# Nanobody variants against dynein light chain

The site on dynein light chain posed a mixed chemical problem: a helical face with charged side chains among small hydrophobic ones lay beside an aromatic loop and a short strand. A binder had to cover the nonpolar surface while finding partners for the polar groups it shielded from water.

Target sequence: MAASRKAIHYYPLIRHADLCEETKHECVEIIVASCEKFPSNHEAAAKQIKETLDKRCGPSWHCVVGETFALEISYETKNIIYMFLNSNLGVCAWKCS

Starting nanobody: EVQLVESGGGLVKPGGSLRLSCAASGFTFEFYTMAWFRQAPGKEREFVSKINILDTTTYADSVKGRFTISRDNAKNSLYLQMNSLRAEDTAVYYCARINYYDYPYEYIWGQGTLVTVSS

Predicted starting complex, target first:
């Protein structure tokens, strides 16, 4: 039901993902849940995302949360996601040993 | 196959309580945000409550303080405790698996369980 998406809070839009399908699903759920838990504290959201990904998907994950950033990094192949929430909050998470 | 089966609906007087259950199968339950929606006769289906994979809960304003969503990942089950029921809570209640993941973002729905609040 499309009308119900607006009531849920934080509409995700995946901008780029290089992940296997199982990990992609977990990343999206973790990112959305963490941002819902810390809607006004991006540092806390990023920490929650990183810690939860480390536990569920194996270390070592890194995460940036913000409305404006530029990023150039090296990451393990098939271990990066970049997405937006509510059209304005950017989240990039990646794995690097 | 993915299935959601609701139970626990019934007839209850105003001020009464009911507990709804939703049994999930065919997917890894603990990896999904789960929700309750309801649809009254002649109205659009509306959001009631959701619980995400970190157990953070969200409620529609009309049910805050009266309804409590919970989940038991070991039993693949979602619950809705409904207290202080009112006539306007009369609806078919649906369990839903939220889809943040795949376009076109269609949810998976149960068949629904009817709750009637009447004197």
């Amino acid at each position: 039901m499309a009308a119900s998406r607006k009531a849920i809070h934080y509409y995700p839009l995946i901008r780029h993902a290089d992940l296997c399908e199982e990990t992609k699903h977990e990343c999206v759920e973790i990112i959305v849940a963490s941002c819902e838990k810390f809607p006004s504290n991006h540092e806390a959201a990023a920490k929650q995302i990183k810690e939860t990904l480390d536990k569920r998907c194996g270390p070592s994950w890194h995460c940036v949360v913000g409305e404006t950033f530029a990023l150039e990094i090296s990451y393990e192949t098939k271990n990066i996601i970049y997405m937006f929430l509510n059209s304005n909050l950017g989240v990039c998470a990646w794995k690097c040993s | 196959e993915v299935q959601l089966v609701e139970s626990g609906g019934g007839l209850v007087k105003p001020g009464g309580s009911l507990r709804l259950s939703c049994a999930a199968s065919g997917f890894t339950f603990e990896f999904y945000t789960m929700a309750w929606f309801r649809q009254a006769p002649g109205k659009e289906r509306e959001f009631v409550s959701k619980i995400n994979i970190l157990d953070t809960t969200t409620y529609a304003d009309s049910v805050k303080g009266r309804f409590t969503i919970s989940r038991d990942n070991a039993k693949n089950s979602l619950y809705l405790q409904m207290n202080s029921l009112r006539a306007e809570d009369t609806a078919v209640y649906y369990c839903a698996r939220i889809n943040y993941y795949d376009y076109p973002y269609e949810y998976i729905w149960g068949q629904g369980t009817l709750v009637t609040v009447s004197s």

All structures were computed, and the effects on binding are predictions that no experiment has checked. Residues were numbered sequentially along each chain, without an antibody numbering scheme.

In the starting model, the nanobody's CDR1 and CDR2 loops lay against the helical face, CDR3 reached both helix and strand, and framework residues met the target's amino-terminal segment. Each mutant was built on, and compared with, the best design so far, called the parent.

1. Mutating threonine 33 to arginine in CDR1 made predicted binding much weaker. Threonine had hydrogen-bonded to target Glu29 through both backbone and side chain. Arginine traded these bonds for salt bridges with target Glu29 and Glu36, while binder Lys50 lost its own bridge to Glu36. Complementary charge apparently could not replace the close fit of a small polar residue.

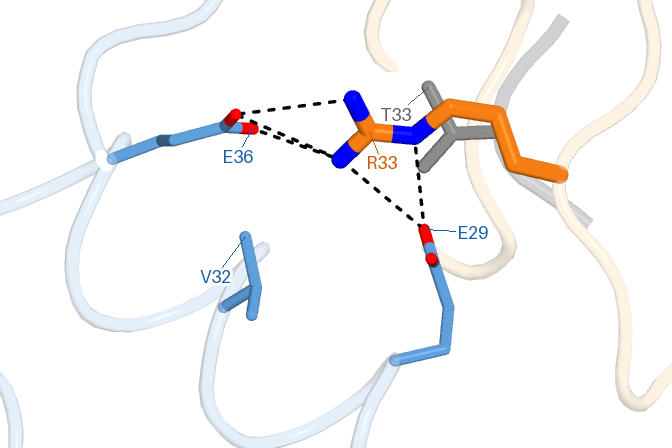
Threonine 33 (gray) to arginine (orange), with target Glu29, Val32 and Glu36 in blue. Each close-up shows one of several predicted models, with close polar atoms joined by dashes; only those that persist from model to model count as bonds in the text.

2. With isoleucine replacing tyrosine 101 in CDR3, the modelled interface improved, and this mutant became the parent. Isoleucine gave up tyrosine's hydrogen bonds to target Glu21 but kept the packing against target Lys24 and His25 and reached Val28. A branched hydrocarbon may have suited this stretch of helix better. Binder Asp102 also no longer lay near the like-charged Glu21.

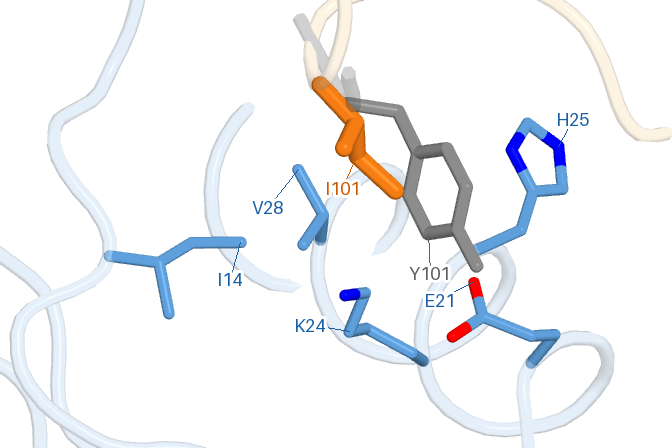
Tyrosine 101 to isoleucine, with target Ile14, Glu21, Lys24, His25 and Val28.

3. The calculation disfavored tyrosine 32 to phenylalanine in CDR1 combined with isoleucine 53 to arginine in CDR2. Position 32 stopped packing against target His25, and binder Phe31 lost its backbone hydrogen bond to that residue. Arg53 still lay against target Glu29 and Ile30 but brought positive charge near target Arg56. Either mutation could have been responsible.

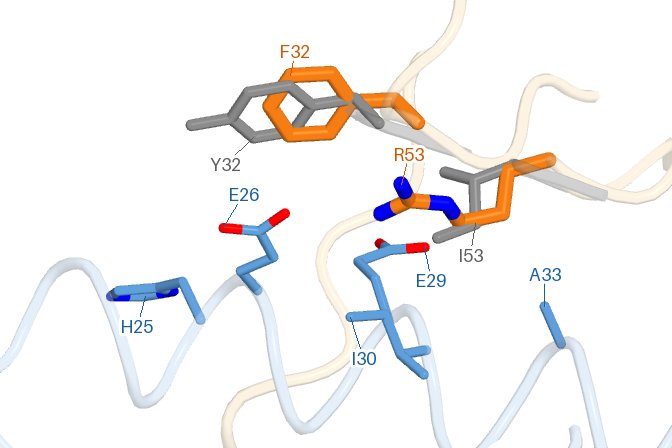
Isoleucine 53 to arginine and tyrosine 32 to phenylalanine, with target His25, Glu26, Glu29, Ile30 and Ala33.

4. Changing lysine 50 to glutamine in CDR2 and tyrosine 107 to leucine in CDR3 made the modelled interface deteriorate sharply. Neutral glutamine only grazed target Glu36, with which lysine had formed a salt bridge. Tyr107 had made little contact, and leucine rested against target Ala3. The lost charge pair seemed the likelier cause, although it was not tested alone.

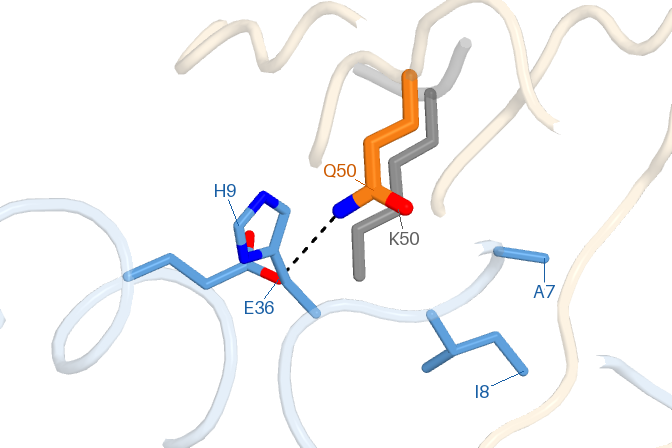
Lysine 50 to glutamine, with target Ala7, Ile8, His9 and Glu36.

5. Asparagine 52 to lysine in CDR2 was strongly disfavored by the calculation. Asparagine had sat against target Ala33 and hydrogen-bonded to Glu36 on the same helix. Lysine may have been too long for that space, but the mutant could not be placed reliably, leaving no contacts to interpret.

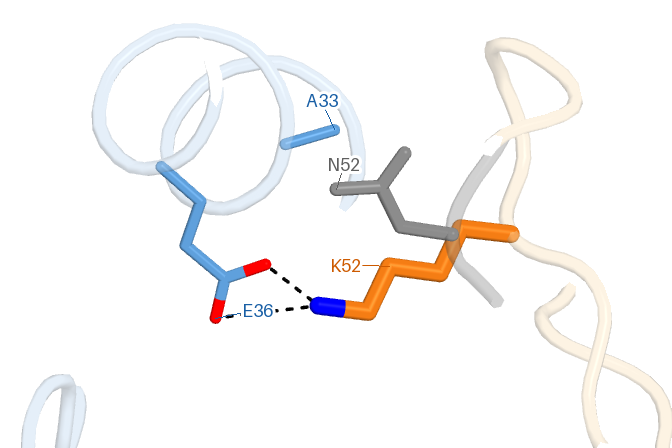
Asparagine 52 to lysine, with target Ala33 and Glu36.

6. Proline 104 to glycine in CDR3 gave stronger predicted binding and was carried forward. Proline had made no lasting contact, whereas glycine formed a backbone-to-backbone hydrogen bond with target Pro12. Glycine has the amide hydrogen and flexibility that proline lacks, which probably let the loop settle along the strand. Binder Lys50 also gained hydrogen bonds to target His9 and the Ile8 backbone, although binder Ile101 lost contact with target Val28.

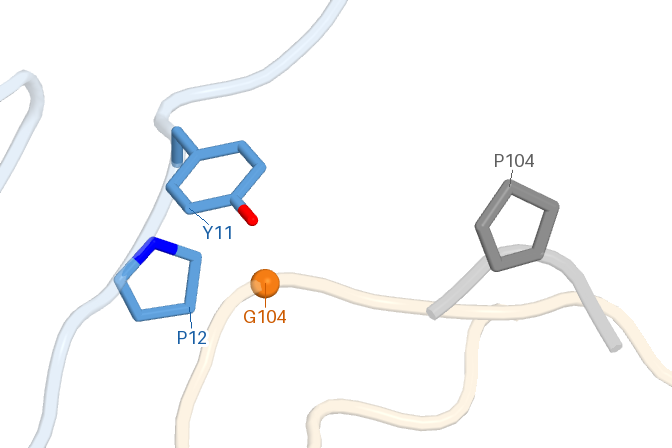
Proline 104 to glycine, with target Tyr11 and Pro12 and the old binder laid onto the new pose.

7. The calculation favored phenylalanine 31 to threonine in CDR1 together with tyrosine 103 to aspartate in CDR3, and both were kept. Threonine lost the ring's packing against target Glu26 and Arg56, but added a side-chain hydrogen bond to the existing backbone bond with target His25. Aspartate likewise added a hydrogen bond and packing at target Tyr11, retaining the backbone bond there and the contact with Leu13. Either short polar side chain could have helped.

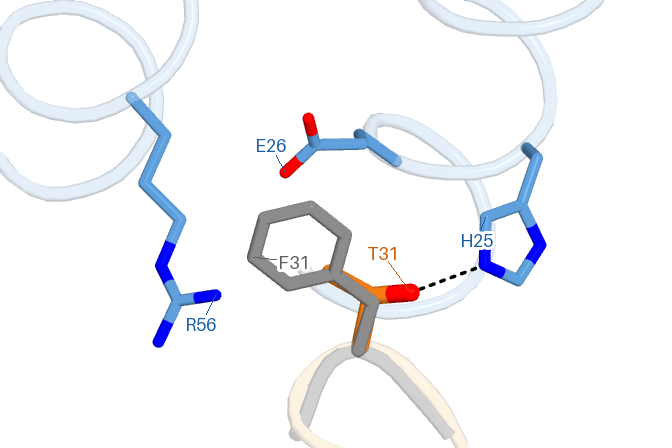
Phenylalanine 31 to threonine, with target His25, Glu26 and Arg56.

8. Threonine 58 to tyrosine in CDR2 and isoleucine 98 to valine in CDR3 together improved the modelled interface, giving a new parent. Tyrosine only brushed target Glu36 and Lys37, where threonine had made no stable contact, and valine lay against target His9 as isoleucine had. These local contacts explained little. The gain may have come from packing elsewhere, including binder Phe37 against target Ile8 and binder Ile53 against target Arg56, despite binder Asn52 losing its hydrogen bond.

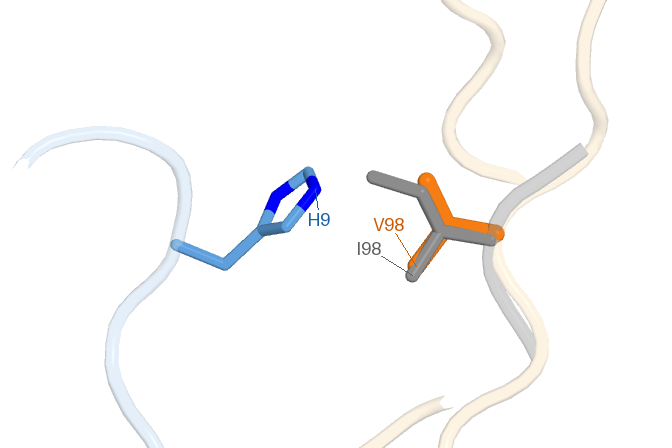
Isoleucine 98 to valine, with target His9.

9. Lysine 50 to phenylalanine, paired with tyrosine 105 to glycine in CDR3, left predicted binding far weaker. Phenylalanine touched target Ala7 but could supply neither lysine's salt bridge to target Glu36 nor its hydrogen bonds to Ile8 and His9. Glycine removed the ring that had rested on target His9, and the nanobody shifted its pose. Both losses plausibly contributed.

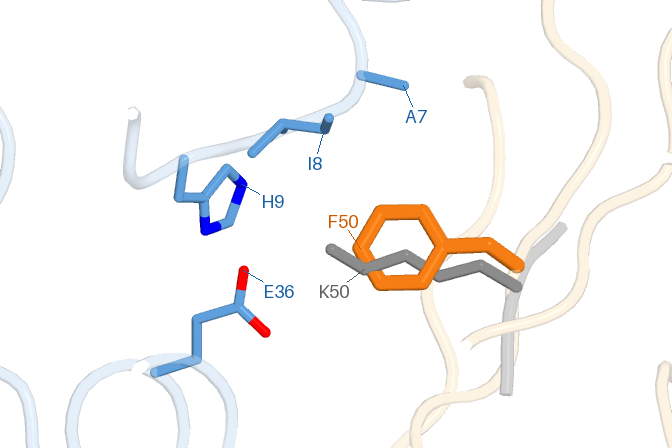
Lysine 50 to phenylalanine, with target Ala7, Ile8, His9 and Glu36.

10. When threonine 33 to arginine was combined with glycine 104 to phenylalanine, the modelled interface deteriorated greatly. Arginine formed a salt bridge with target Glu29 and a hydrogen bond to target His9, but again sacrificed threonine's hydrogen bonds. Phenylalanine lost the backbone bond to target Pro12. Since arginine alone had been costly in mutant 1, phenylalanine's share remained uncertain.

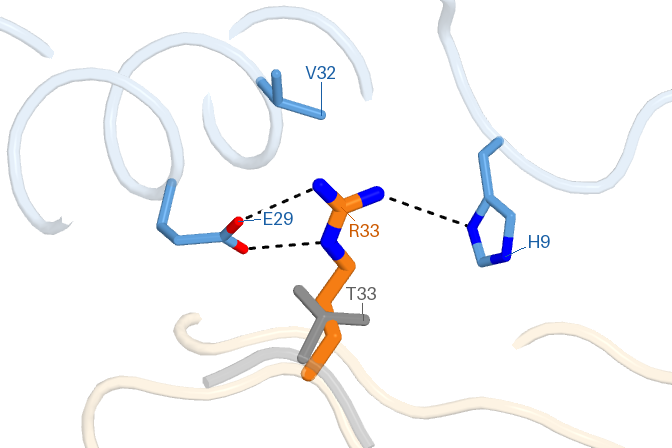
Threonine 33 to arginine, with target His9, Glu29 and Val32.

11. Glutamate 30 to threonine in CDR1 plus aspartate 102 to threonine in CDR3 left predicted binding about the same, and the parent was retained. The respective salt bridges to target Arg56 and Lys24 disappeared, while the backbone bond from position 102 to target Ile14 survived. These charge pairs apparently added little, as is common when water competes for them.

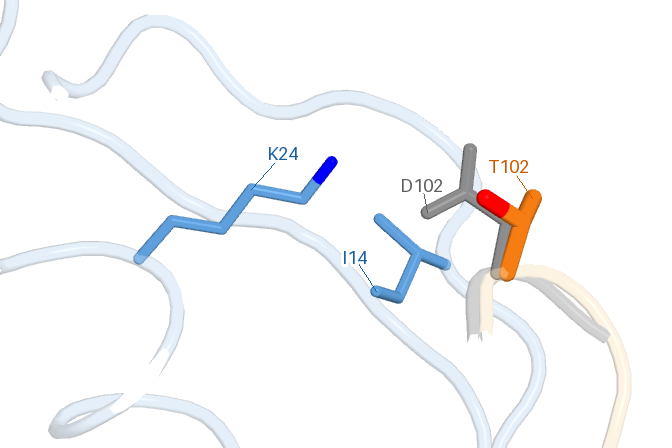
Aspartate 102 to threonine, with target Ile14 and Lys24.

12. Valine 98 to tyrosine was disfavored by the calculation. Tyrosine kept the packing against target His9 and added a hydrogen bond to it. However, binder Tyr105, Phe37 and Ile53 lost their contacts with target His9, Ile8 and Arg56, respectively. The large ring seemed to fit only at the expense of other residues.

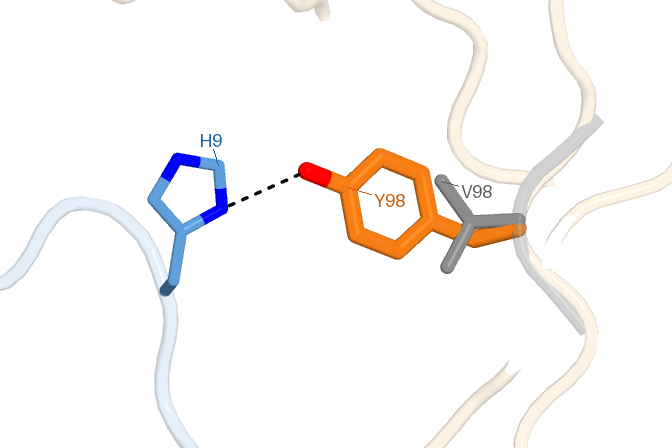
Valine 98 to tyrosine, with target His9.

13. In CDR2, threonine 56 to aspartate with tyrosine 58 to threonine left the modelled interface about as favorable as before, so neither was adopted. Aspartate turned a glancing contact with target Lys37 into a salt bridge, while position 58 lost its faint contacts with target Glu36 and Lys37. The two effects may have been small, or may have cancelled.

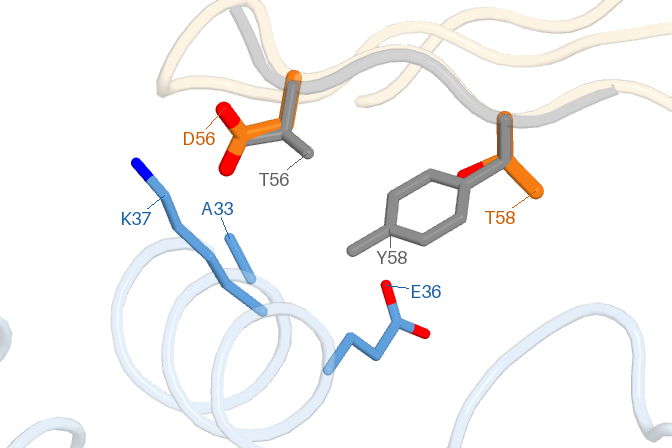
Threonine 56 to aspartate and tyrosine 58 to threonine, with target Ala33, Glu36 and Lys37.

14. The mutant carrying threonine 31 to aspartate and aspartate 103 to tyrosine had weaker predicted binding. Asp31 gained a salt bridge with target Arg56, but lost the side-chain hydrogen bond to target His25 and sat near the negative charge of Glu26. Tyr103 exchanged the hydrogen bonds to target Tyr11 for a backbone bond to Pro12, and binder Asp102 lost its backbone pairing with target Ile14. The cost could not be assigned to either mutation alone.

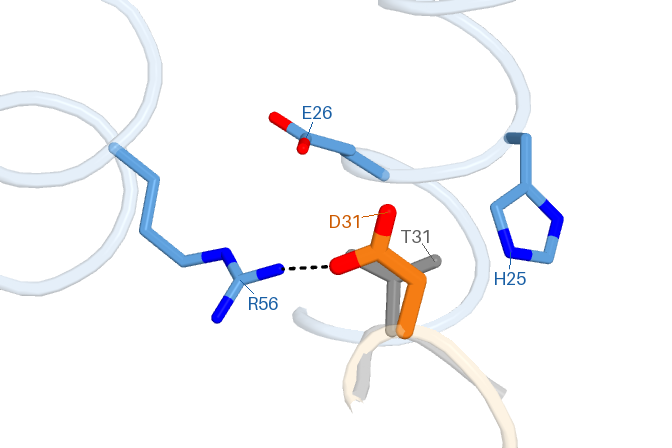
Threonine 31 to aspartate, with target His25, Glu26 and Arg56.

15. Asparagine 52 to leucine with isoleucine 53 to arginine was heavily disfavored by the calculation. In the parent, these residues had covered target Ala33, Glu29, Ile30 and Arg56. The mutant yielded no trustworthy pose, so contacts could not explain the result, though it was consistent with mutants 3 and 5.

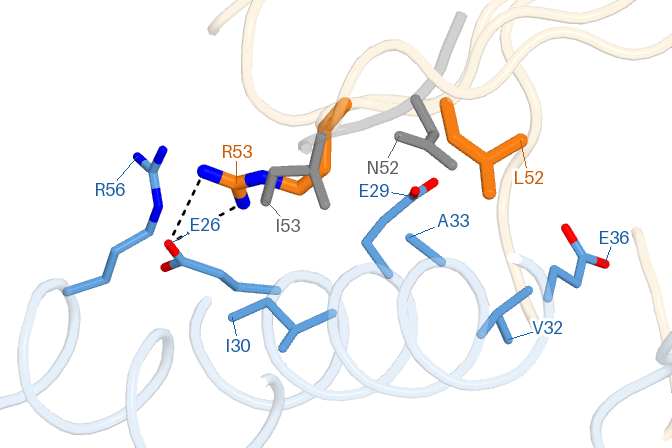
Isoleucine 53 to arginine and asparagine 52 to leucine, with target Glu26, Glu29, Ile30, Val32, Ala33, Glu36 and Arg56.

16. Changing tyrosine 105 to asparagine made predicted binding much weaker. The ring had packed against target His9, whereas asparagine only skimmed target Tyr10, Tyr11 and Pro12. Binder Lys50 also lost its hydrogen bond to His9, and binder Phe37 its contact with target Ile8. As mutant 9 had hinted, the ring probably helped organize the contacts around this loop.

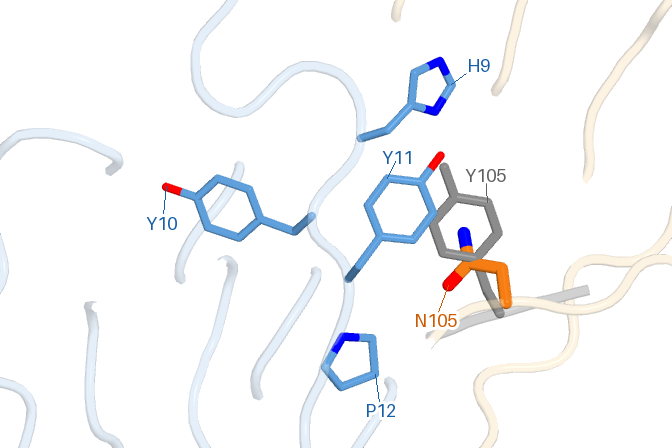
Tyrosine 105 to asparagine, with target His9, Tyr10, Tyr11 and Pro12.

The best design was mutant 8, with far stronger predicted binding than the start and a confidently modelled interface. It carried tyrosine 101 to isoleucine, proline 104 to glycine, phenylalanine 31 to threonine, tyrosine 103 to aspartate, threonine 58 to tyrosine and isoleucine 98 to valine.

Final sequence: EVQLVESGGGLVKPGGSLRLSCAASGFTFETYTMAWFRQAPGKEREFVSKINILDTTYYADSVKGRFTISRDNAKNSLYLQMNSLRAEDTAVYYCARVNYIDDGYEYIWGQGTLVTVSS

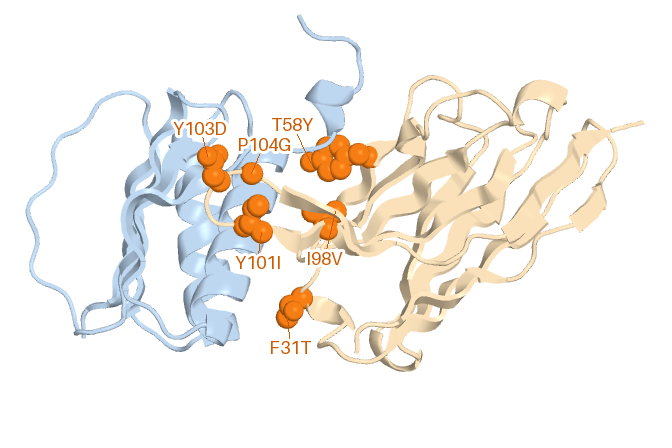
The final complex, with the target pale blue, the binder pale orange and side chains that differ from the start as orange spheres.

Along the target's helical face, the predictions favored short polar binder residues: Thr33 at Glu29, Asn52 at Ala33 and, less certainly, Thr31 at His25. They also preferred isoleucine to tyrosine at position 101. Paired mutations pointed to a nonpolar Ile53 and to a positive Lys50 linking target Glu36 with Ile8 and His9. Around target His9, the models favored an aromatic ring at binder position 105 and a small aliphatic side chain at 98. Along the strand, they favored backbone hydrogen bonds from binder positions 102 to 104, with glycine at 104 and possibly aspartate at 103.

The predictions argued against longer or bulkier side chains at binder positions 33, 52 and 98, against removing the ring at 105 and, more tentatively, against losing the charge at 50 or placing like charges beside target Glu26 or Arg56. Extra salt bridges offered no dependable predicted gain, especially when they replaced existing hydrogen bonds.